# Fitting a minibinder to DNA polymerase III subunit chi

The surface this binder covers is a helix and the long loop that follows it, where aromatic and aliphatic side chains lie among glutamates and lysines. It belongs to DNA polymerase III subunit chi from Gammaproteobacteria. All structures and outcomes here are computational predictions, with nothing measured in the lab.

The target sequence: MKEVDFYILSKDDIGSTMMFVCKLSEKAYKMKKSISILTPNHDFSEKLSELLWGFKKESFLPNTIKISKKKECSNSISVTHNEDFLDNSDVLINLSDQDMDNCQSANRLIEIIPNNEELKKRARKKYKEYKESNYDVRSHNIK

The starting minibinder, 82 residues long: QEEKLSKEELKELLRDLLEYMKNEFKAIKNSEKPSEEIKIQKRLFKKALEKLKYYGDILDEEAKKLLKEAEKILDEASKIAQ

The predicted pose of the binder on its target:
């Protein structure tokens, strides 16, 4: 059964969102999971990739920004704004407004919801749709 | 608190970064958009290298050699896309 985790953040600023994603990515990376991150636009992808490389002094999270389709080994983090460029991965982190039901093979989906009422409303709809599609759905409020 | 990297931590990270750089530029050589991918990856690797220089003890001779090798690879990366 595929899993979905919703993370409802207490803030809506881009910096807090990116730092939270870096911490999630680090956890999955240390567990030897491959990770795909879908962002809202290319500029966001560049900033997030830079932060993944640099948010800790004693380590880095190696990652690739995807700007085209290509085959990928599953031992890395990939970042893209275009769902057509997503790799097959163990974990998919969605930071975009896009629906994730089209071409995803990941066993674990993560939906990041900034503290914004419109985004929360869309998240409640997605939550219901995932449950109706027999996903194992969990929700987390981040303080 | 700005704690520096140990000599061994710096060298381990530099060796890992060098390996990632070599593999990524090799993969980009055969990609659909090698020139565009090179520009993106060079900038990201330069920033990663700057972090290591900032937090690292660069007095170690092996670390100096690794840094020099990394900068050489970055300088050569533009030729891969031409």
């Amino acid at each position: 059964m595929k899993e979905v985790d919703f993370y409802i953040l207490s803030k809506d600023d881009i910096g807090s969102t990116m730092m939270f994603v870096c911490k999630l990515s680090e956890k999955a990376y240390k567990m030897k999971k491959s990770i795909s991150i879908l962002t809202p636009n290319h500029d966001f992808s560049e900033k997030l990739s830079e932060l993944l490389w640099g948010f800790k002094k004693e380590s880095f999270l190696p990652n690739t920004i995807k700007i085209s389709k290509k085959k990928e080994c599953s031992n890395s983090i990939s970042v893209t704004h275009n769902e057509d460029f997503l790799d097959n991965s163990d974990v998919l982190i969605n930071l975009s407004d896009q629906d994730m039901d089209n071409c995803q093979s990941a066993n674990r989906l993560i939906e990041i919801i900034p503290n914004n009422e419109e985004l929360k409303k869309r998240a409640r709809k997605k939550y219901k749709e995932y449950k109706e599609s027999n996903y194992d759905v969990r929700s987390h409020n981040i303080k | 608190q700005e704690e520096k990297l140990s000599k061994e931590e710096l060298k381990e990270l530099l060796r890992d970064l060098l390996e990632y750089m070599k593999n990524e530029f090799k993969a980009i050589k055969n990609s659909e958009k090698p020139s565009e991918e090179i520009k993106i990856q060079k900038r990201l690797f330069k920033k990663a290298l700057e972090k290591l220089k900032y937090y690292g003890d660069i007095l170690d001779e092996e670390a100096k050699k690794l840094l020099k090798e990394a900068e050489k690879i970055l300088d050569e990366a533009s030729k891969i896309a031409q």

The binder meets the target mainly through two helices. The first lies against the target's Trp53, Phe60 and Pro62, while the second runs from the target's Ile67 past Glu46 and Glu50 to Lys57. Each design makes one mutation in the running best, initially the starting binder, and is compared with it.

## 1. What does mutating isoleucine 40 to phenylalanine do?

It is predicted to diminish binding. In the binder's second helix, Ile40 nestles against the target's Ile65 and Ile67. The phenyl ring leaves both for His42 and Glu46, suggesting that a compact, branched side chain fits this hydrophobic spot better.

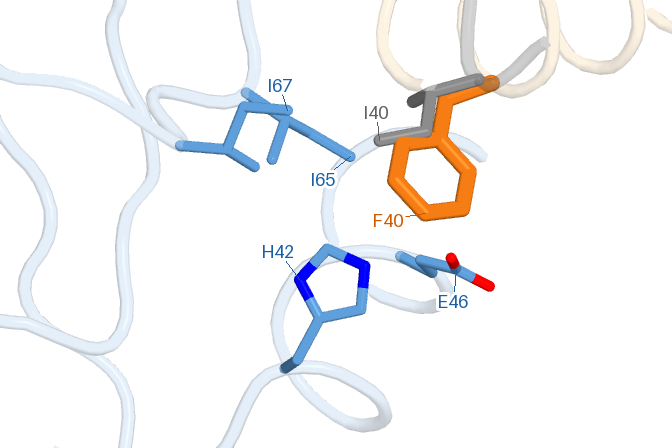
Isoleucine 40 to phenylalanine near His42, Glu46, Ile65 and Ile67, with the old side chain gray, the new one orange and target residues blue. Only one of the repeated predictions is pictured each time, with dashes for its possible hydrogen bonds; a bond that most other predictions lack is treated as absent in the text.

## 2. How does leucine 5 to phenylalanine fare?

Predicted affinity decreases. Leu5, in the binder's opening loop, rests on the target's Glu58, whereas the ring sits against Lys57. The binder's Glu3 also ends up close to Glu58, so repulsion between like charges may contribute.

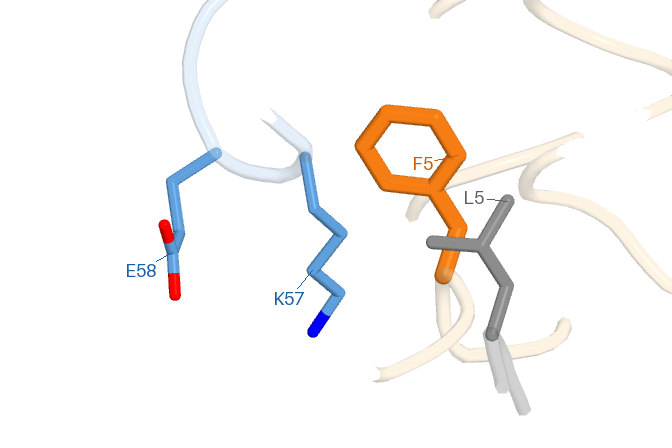
Leucine 5 to phenylalanine, with the target's Lys57 and Glu58.

## 3. What about leucine 13 to glutamate?

Predicted binding is sharply reduced. From the binder's first helix, Leu13 touches the target's Glu58 and Phe60. Glutamate reaches Ser59 and Phe60 instead, and holding a negative charge against an aromatic ring, near another acid, is probably costly.

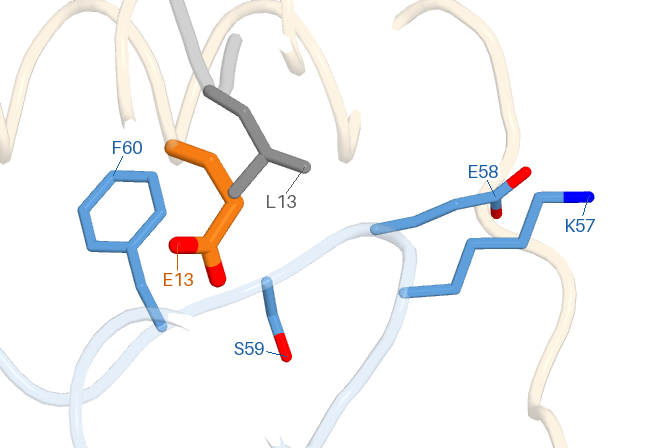
Leucine 13 to glutamate beside target residues Lys57 through Phe60.

## 4. What follows from lysine 51 to glutamate?

The predicted effect is negative. Lys51, in the binder's second helix, hydrogen-bonds to the backbone of the target's Trp53, Lys56 and Ser59 and lies against Gly54 and Lys57. Glutamate keeps no lasting contact, probably because it cannot donate hydrogen bonds to backbone carbonyls as lysine can.

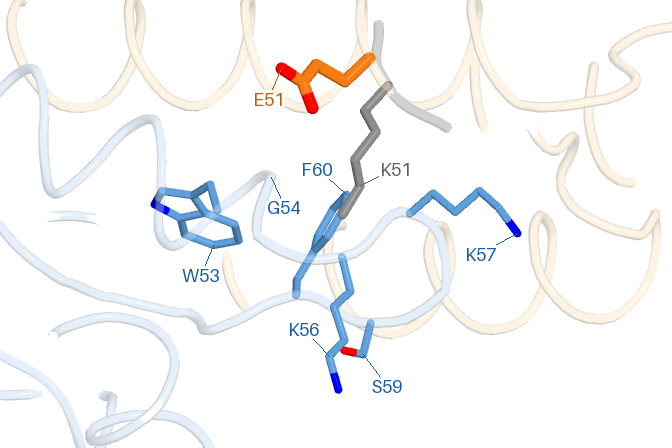
Lysine 51 to glutamate, with target residues including Trp53, Gly54, Lys56 and Ser59.

## 5. And lysine 51 to tyrosine?

This mutation is predicted to destabilize the complex. Tyrosine still leans on the target's Gly54 but makes none of lysine's backbone hydrogen bonds. Covering this spot with a neutral ring appears to be a poor substitute for a positively charged donor.

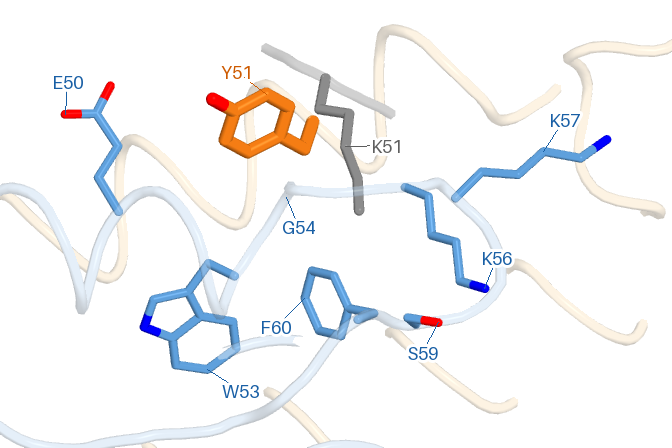
Lysine 51 to tyrosine, with target residues including Glu50, Trp53, Gly54 and Lys57.

## 6. Does glutamate 24 to asparagine change anything?

Yes, predicted affinity decreases. Glu24, in the binder's first helix, only grazes the target's Thr64, while asparagine hydrogen-bonds to it. The added bond does not explain the decline, though glutamate's charge or reach may matter.

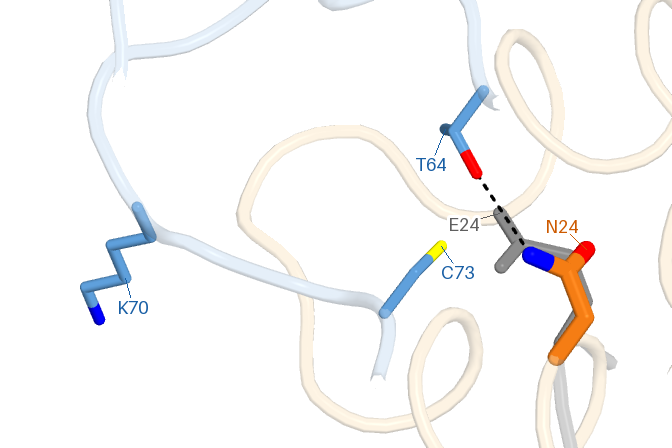
Glutamate 24 to asparagine near the target's Thr64, Lys70 and Cys73.

## 7. What happens with isoleucine 40 to tyrosine?

It is predicted to diminish binding greatly. Like phenylalanine, tyrosine gives up the target's Ile65 and Ile67 for His42 and Glu46. Its added hydrogen bond to His42 does not seem to repay the lost hydrophobic contact.

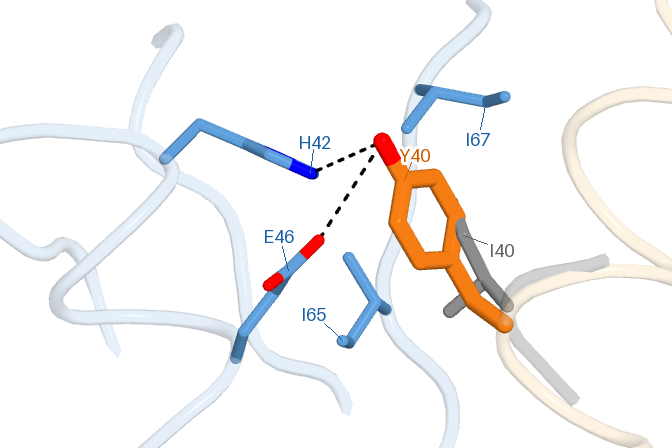
Isoleucine 40 to tyrosine among the target's His42, Glu46, Ile65 and Ile67.

## 8. How does glutamine 41 to aspartate turn out?

The predicted effect is strongly negative. Gln41, in the binder's second helix, just brushes the target's Asn63, Thr64 and Ile65. With aspartate, the binder cannot be placed reliably on the target, so there are no new contacts to interpret. A negative charge may be unwelcome this close to the loop.

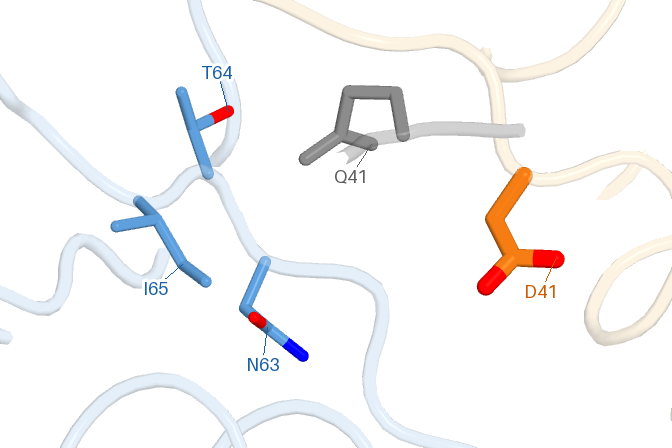
Glutamine 41 to aspartate, with the target's Asn63, Thr64 and Ile65.

## 9. Where does glutamate 24 to methionine lead?

Predicted affinity decreases steeply. Methionine settles against the target's Thr64, which glutamate hardly reaches, so again the contacts do not account for the result. Both replacements remove a negative charge near a lysine-rich target loop, which is one possible cause.

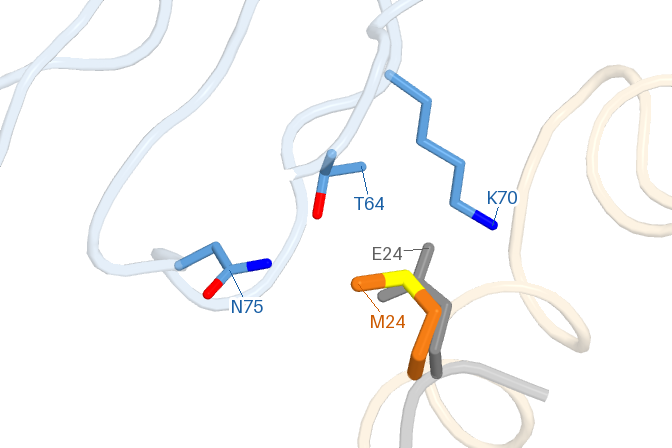
Glutamate 24 to methionine near the target's Thr64, Lys70 and Asn75.

## 10. What about lysine 51 to arginine?

Predicted binding is improved, and this design becomes the running best. Arginine lies against the target's Gly54 and hydrogen-bonds to its backbone, replacing lysine's bonds to Trp53, Lys56 and Ser59. Unlike glutamate and tyrosine, it keeps a positively charged donor here. Its broad guanidinium group may suit the end of the target helix, although the contacts alone do not show why it beats lysine.

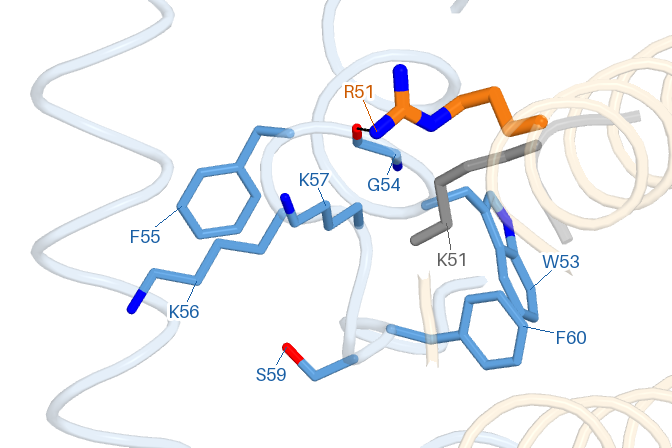
Lysine 51 to arginine alongside target residues Trp53 through Lys57, Ser59 and Phe60.

## 11. What does leucine 5 to lysine do?

On the Arg51 background, it is predicted to destabilize the complex severely. Leucine's contact with the target's Glu58 disappears, and lysine finds no stable partner. The binder's Glu3 also loses its backbone hydrogen bond to Lys57, and Leu13 parts from Glu58, suggesting that Leu5 helps seat this end of the binder.

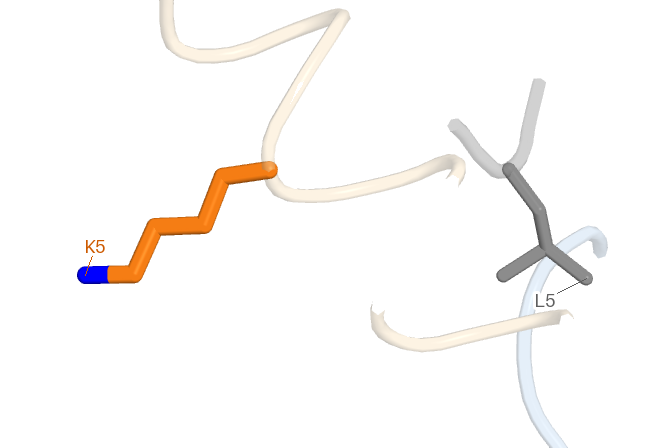
Leucine 5 to lysine, with the old binder overlaid on the new pose and no target residue close enough to draw.

## 12. How does glutamate 37 to glutamine fare?

Predicted binding is reduced. Glu37, early in the binder's second helix, rests against the target's Ile67. Glutamine keeps that contact and adds a hydrogen bond to the backbone of Ile65, so the contacts offer no clear reason for the drop.

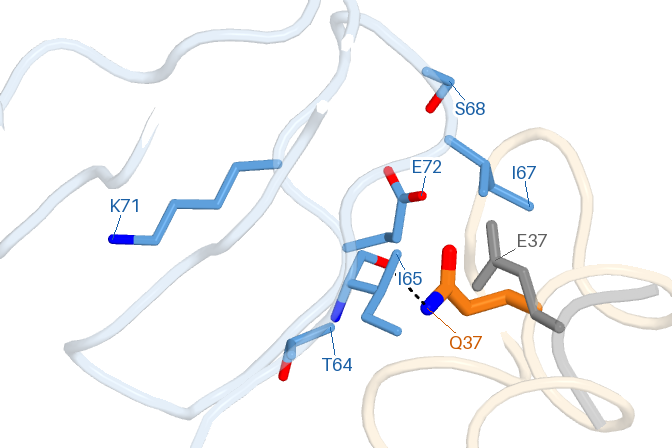
Glutamate 37 to glutamine, with target residues including Ile65, Ile67 and Lys71.

## 13. What comes of glutamine 41 to glutamate?

Predicted affinity decreases sharply. Glutamine only skims the target's Asn63, while glutamate forms a salt bridge with Lys71. Meanwhile, the binder's Leu17 and Tyr20 both lose the target's Phe60. Both acids tried here fare badly, perhaps because a negative charge pulls the interface out of alignment.

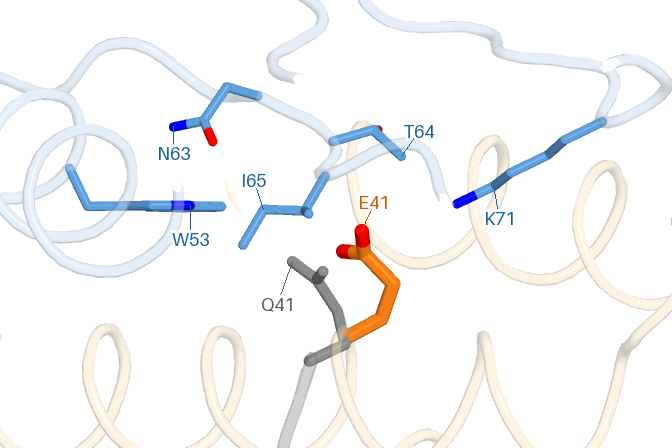
Glutamine 41 to glutamate, with target residues including Asn63, Thr64, Ile65 and Lys71.

## 14. And phenylalanine 45 to tryptophan?

The predicted effect is negative. Either ring, projecting from the binder's second helix, meets the target's Trp53. With tryptophan, however, the binder's Tyr20 leaves Phe60 and hydrogen-bonds to Asn63 and Thr64, and its Lys33 loses Ile67. The larger ring may be crowding its neighbors.

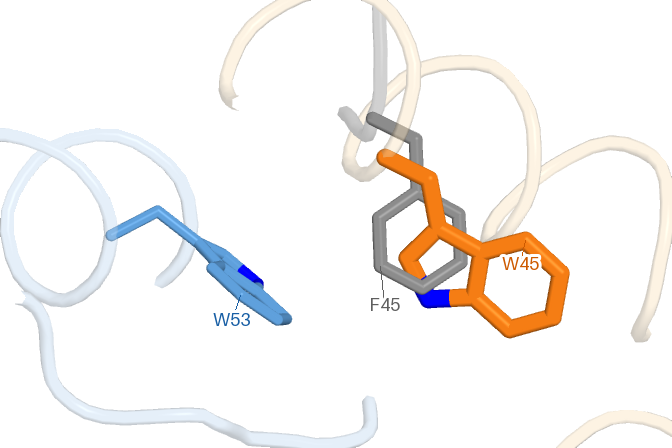
Phenylalanine 45 to tryptophan beside the target's Trp53.

## 15. What happens with glutamate 37 to glycine?

It is predicted to boost binding, and Gly37 joins Arg51 in the running best. Glycine retains only a faint contact with the target's Ile67, while the binder's Glu24 gains a hydrogen bond to Asn75. That bond also appears with glutamine at 37, so neither it nor the loss of charge is a sufficient explanation. Removing the side chain may give the target loop room to settle.

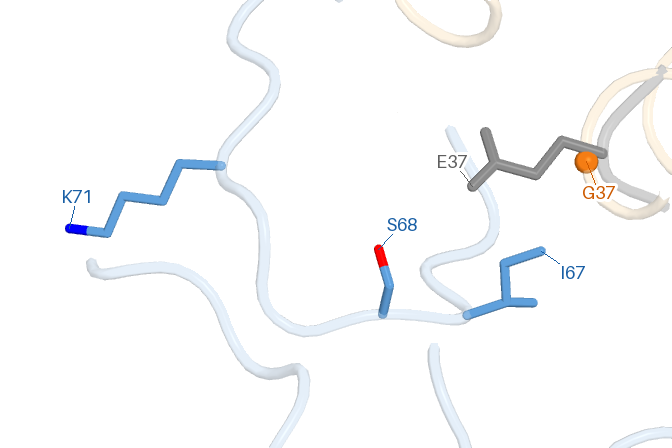
Glutamate 37 to glycine near the target's Ile67, Ser68 and Lys71.

## 16. How does phenylalanine 45 to tryptophan fare alongside Gly37?

Predicted binding is greatly reduced. Tryptophan again keeps the contact with the target's Trp53, and the binder's Tyr20 again shifts from Phe60 toward Asn63 and Thr64. Hydrogen bonds from the binder's Arg51 to Gly54 and from Glu24 to Asn75 also vanish, strengthening the suspicion that this ring is too large.

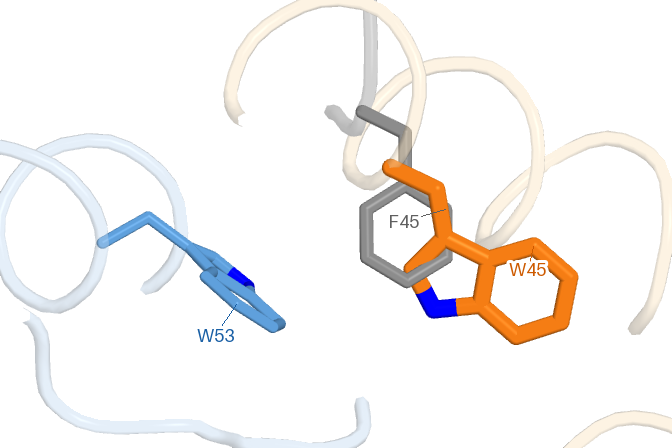
Phenylalanine 45 to tryptophan in the Gly37 binder, with the target's Trp53.

## 17. What does leucine 17 to phenylalanine do?

It is predicted to diminish binding. Leu17, in the binder's first helix, touches the target's Trp53 and Phe60, and phenylalanine does too. But the binder's Leu52 loses its own contact with Phe60, hinting that the extra bulk disturbs an already snug cluster.

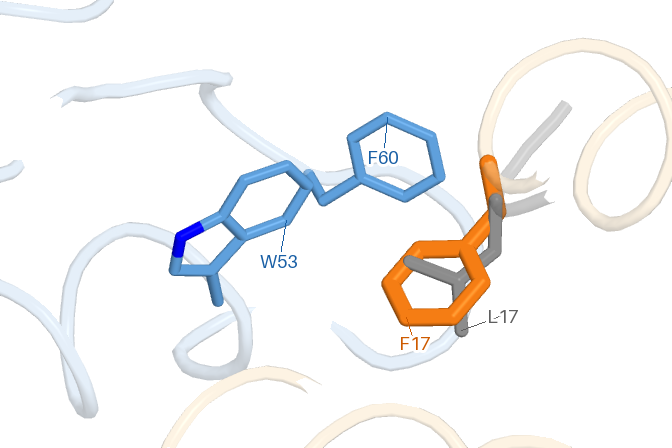
Leucine 17 to phenylalanine against the target's Trp53 and Phe60.

## 18. What follows from leucine 44 to asparagine?

The mutation is predicted to destabilize the complex substantially. Leu44, in the binder's second helix, fills the space by the target's Ser49, Glu50 and Ile65. Asparagine hydrogen-bonds to Ser49 and touches Trp53 but loses Glu50 and Ile65. A polar amide probably cannot replace leucine's hydrophobic surface here.

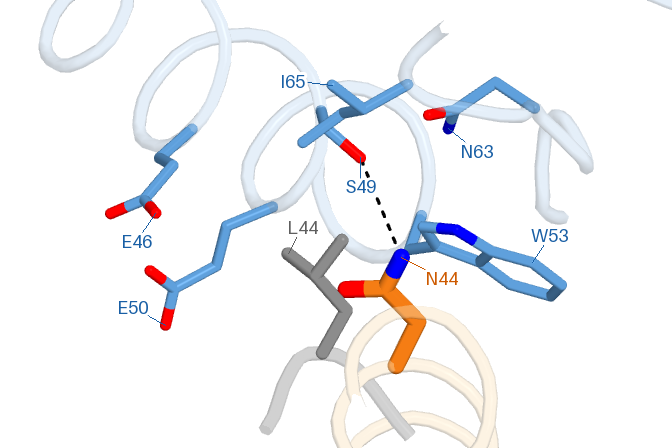
Leucine 44 to asparagine, with target residues including Ser49, Glu50, Trp53 and Ile65.

## 19. How does leucine 5 to lysine fare alongside Gly37?

The predicted effect is strongly negative. Leucine here rests on the target's Lys57 and Glu58, while lysine holds on to neither. The binder's Glu3 again loses its backbone hydrogen bond to Lys57, and Tyr20 loses Phe60. A charged side chain seems unable to anchor this loop.

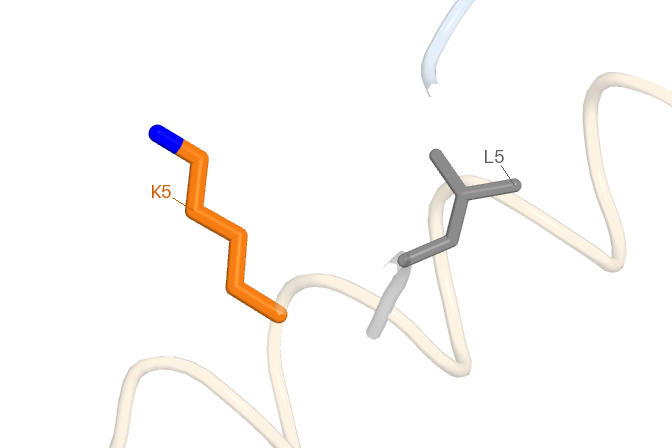
Leucine 5 to lysine in the Gly37 binder, with the old binder overlaid on the new pose and no target residue near enough to draw.

## What does this target want from a binder?

The best design overall is design 15, which carries lysine 51 to arginine and glutamate 37 to glycine. Its predicted binding is improved over the starting binder, and its interface is modelled with confidence.

Its sequence: QEEKLSKEELKELLRDLLEYMKNEFKAIKNSEKPSEGIKIQKRLFKKALERLKYYGDILDEEAKKLLKEAEKILDEASKIAQ

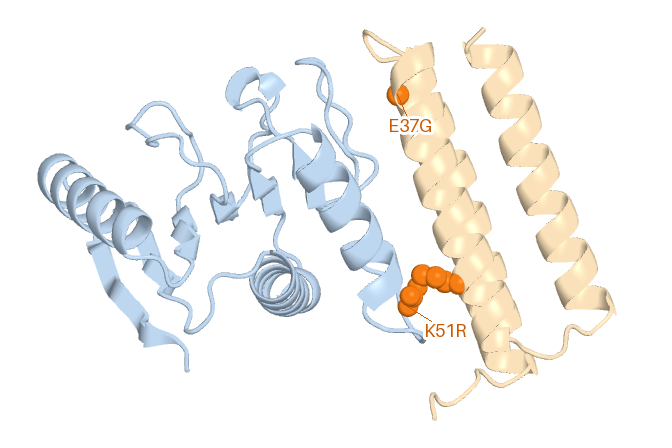
The whole final complex, with the target pale blue, the binder pale orange and the mutated positions as orange spheres.

The predictions favor a hydrophobic center with closely matched side chains. The binder's Leu13, Leu17, Tyr20, Phe45 and Leu52 cover the target's Trp53 and Phe60. Its Ile40 and Leu44 meet Ile65, and its Leu5 rests on Lys57 and Glu58. Larger rings at binder positions 5, 17, 40 and 45 lower predicted affinity, as do charged or polar replacements at 5, 13 and 44.

Around that center, the predictions favor a positively charged donor at binder position 51, with arginine the best of those tried, against the target's Gly54. They prefer glycine at 37, glutamate at 24 near the target's Thr64 and Asn75, and neutral glutamine over either acid at 41. The binder's Arg43 and Lys47 form salt bridges with the target's Glu46 and Glu50, though neither is tested by mutation.

Above all, the predictions argue against trading hydrophobic fit for a new hydrogen bond or salt bridge. Several designs gain such a bond and still lose predicted affinity, often as the binder's Tyr20 slips away from the target's Phe60.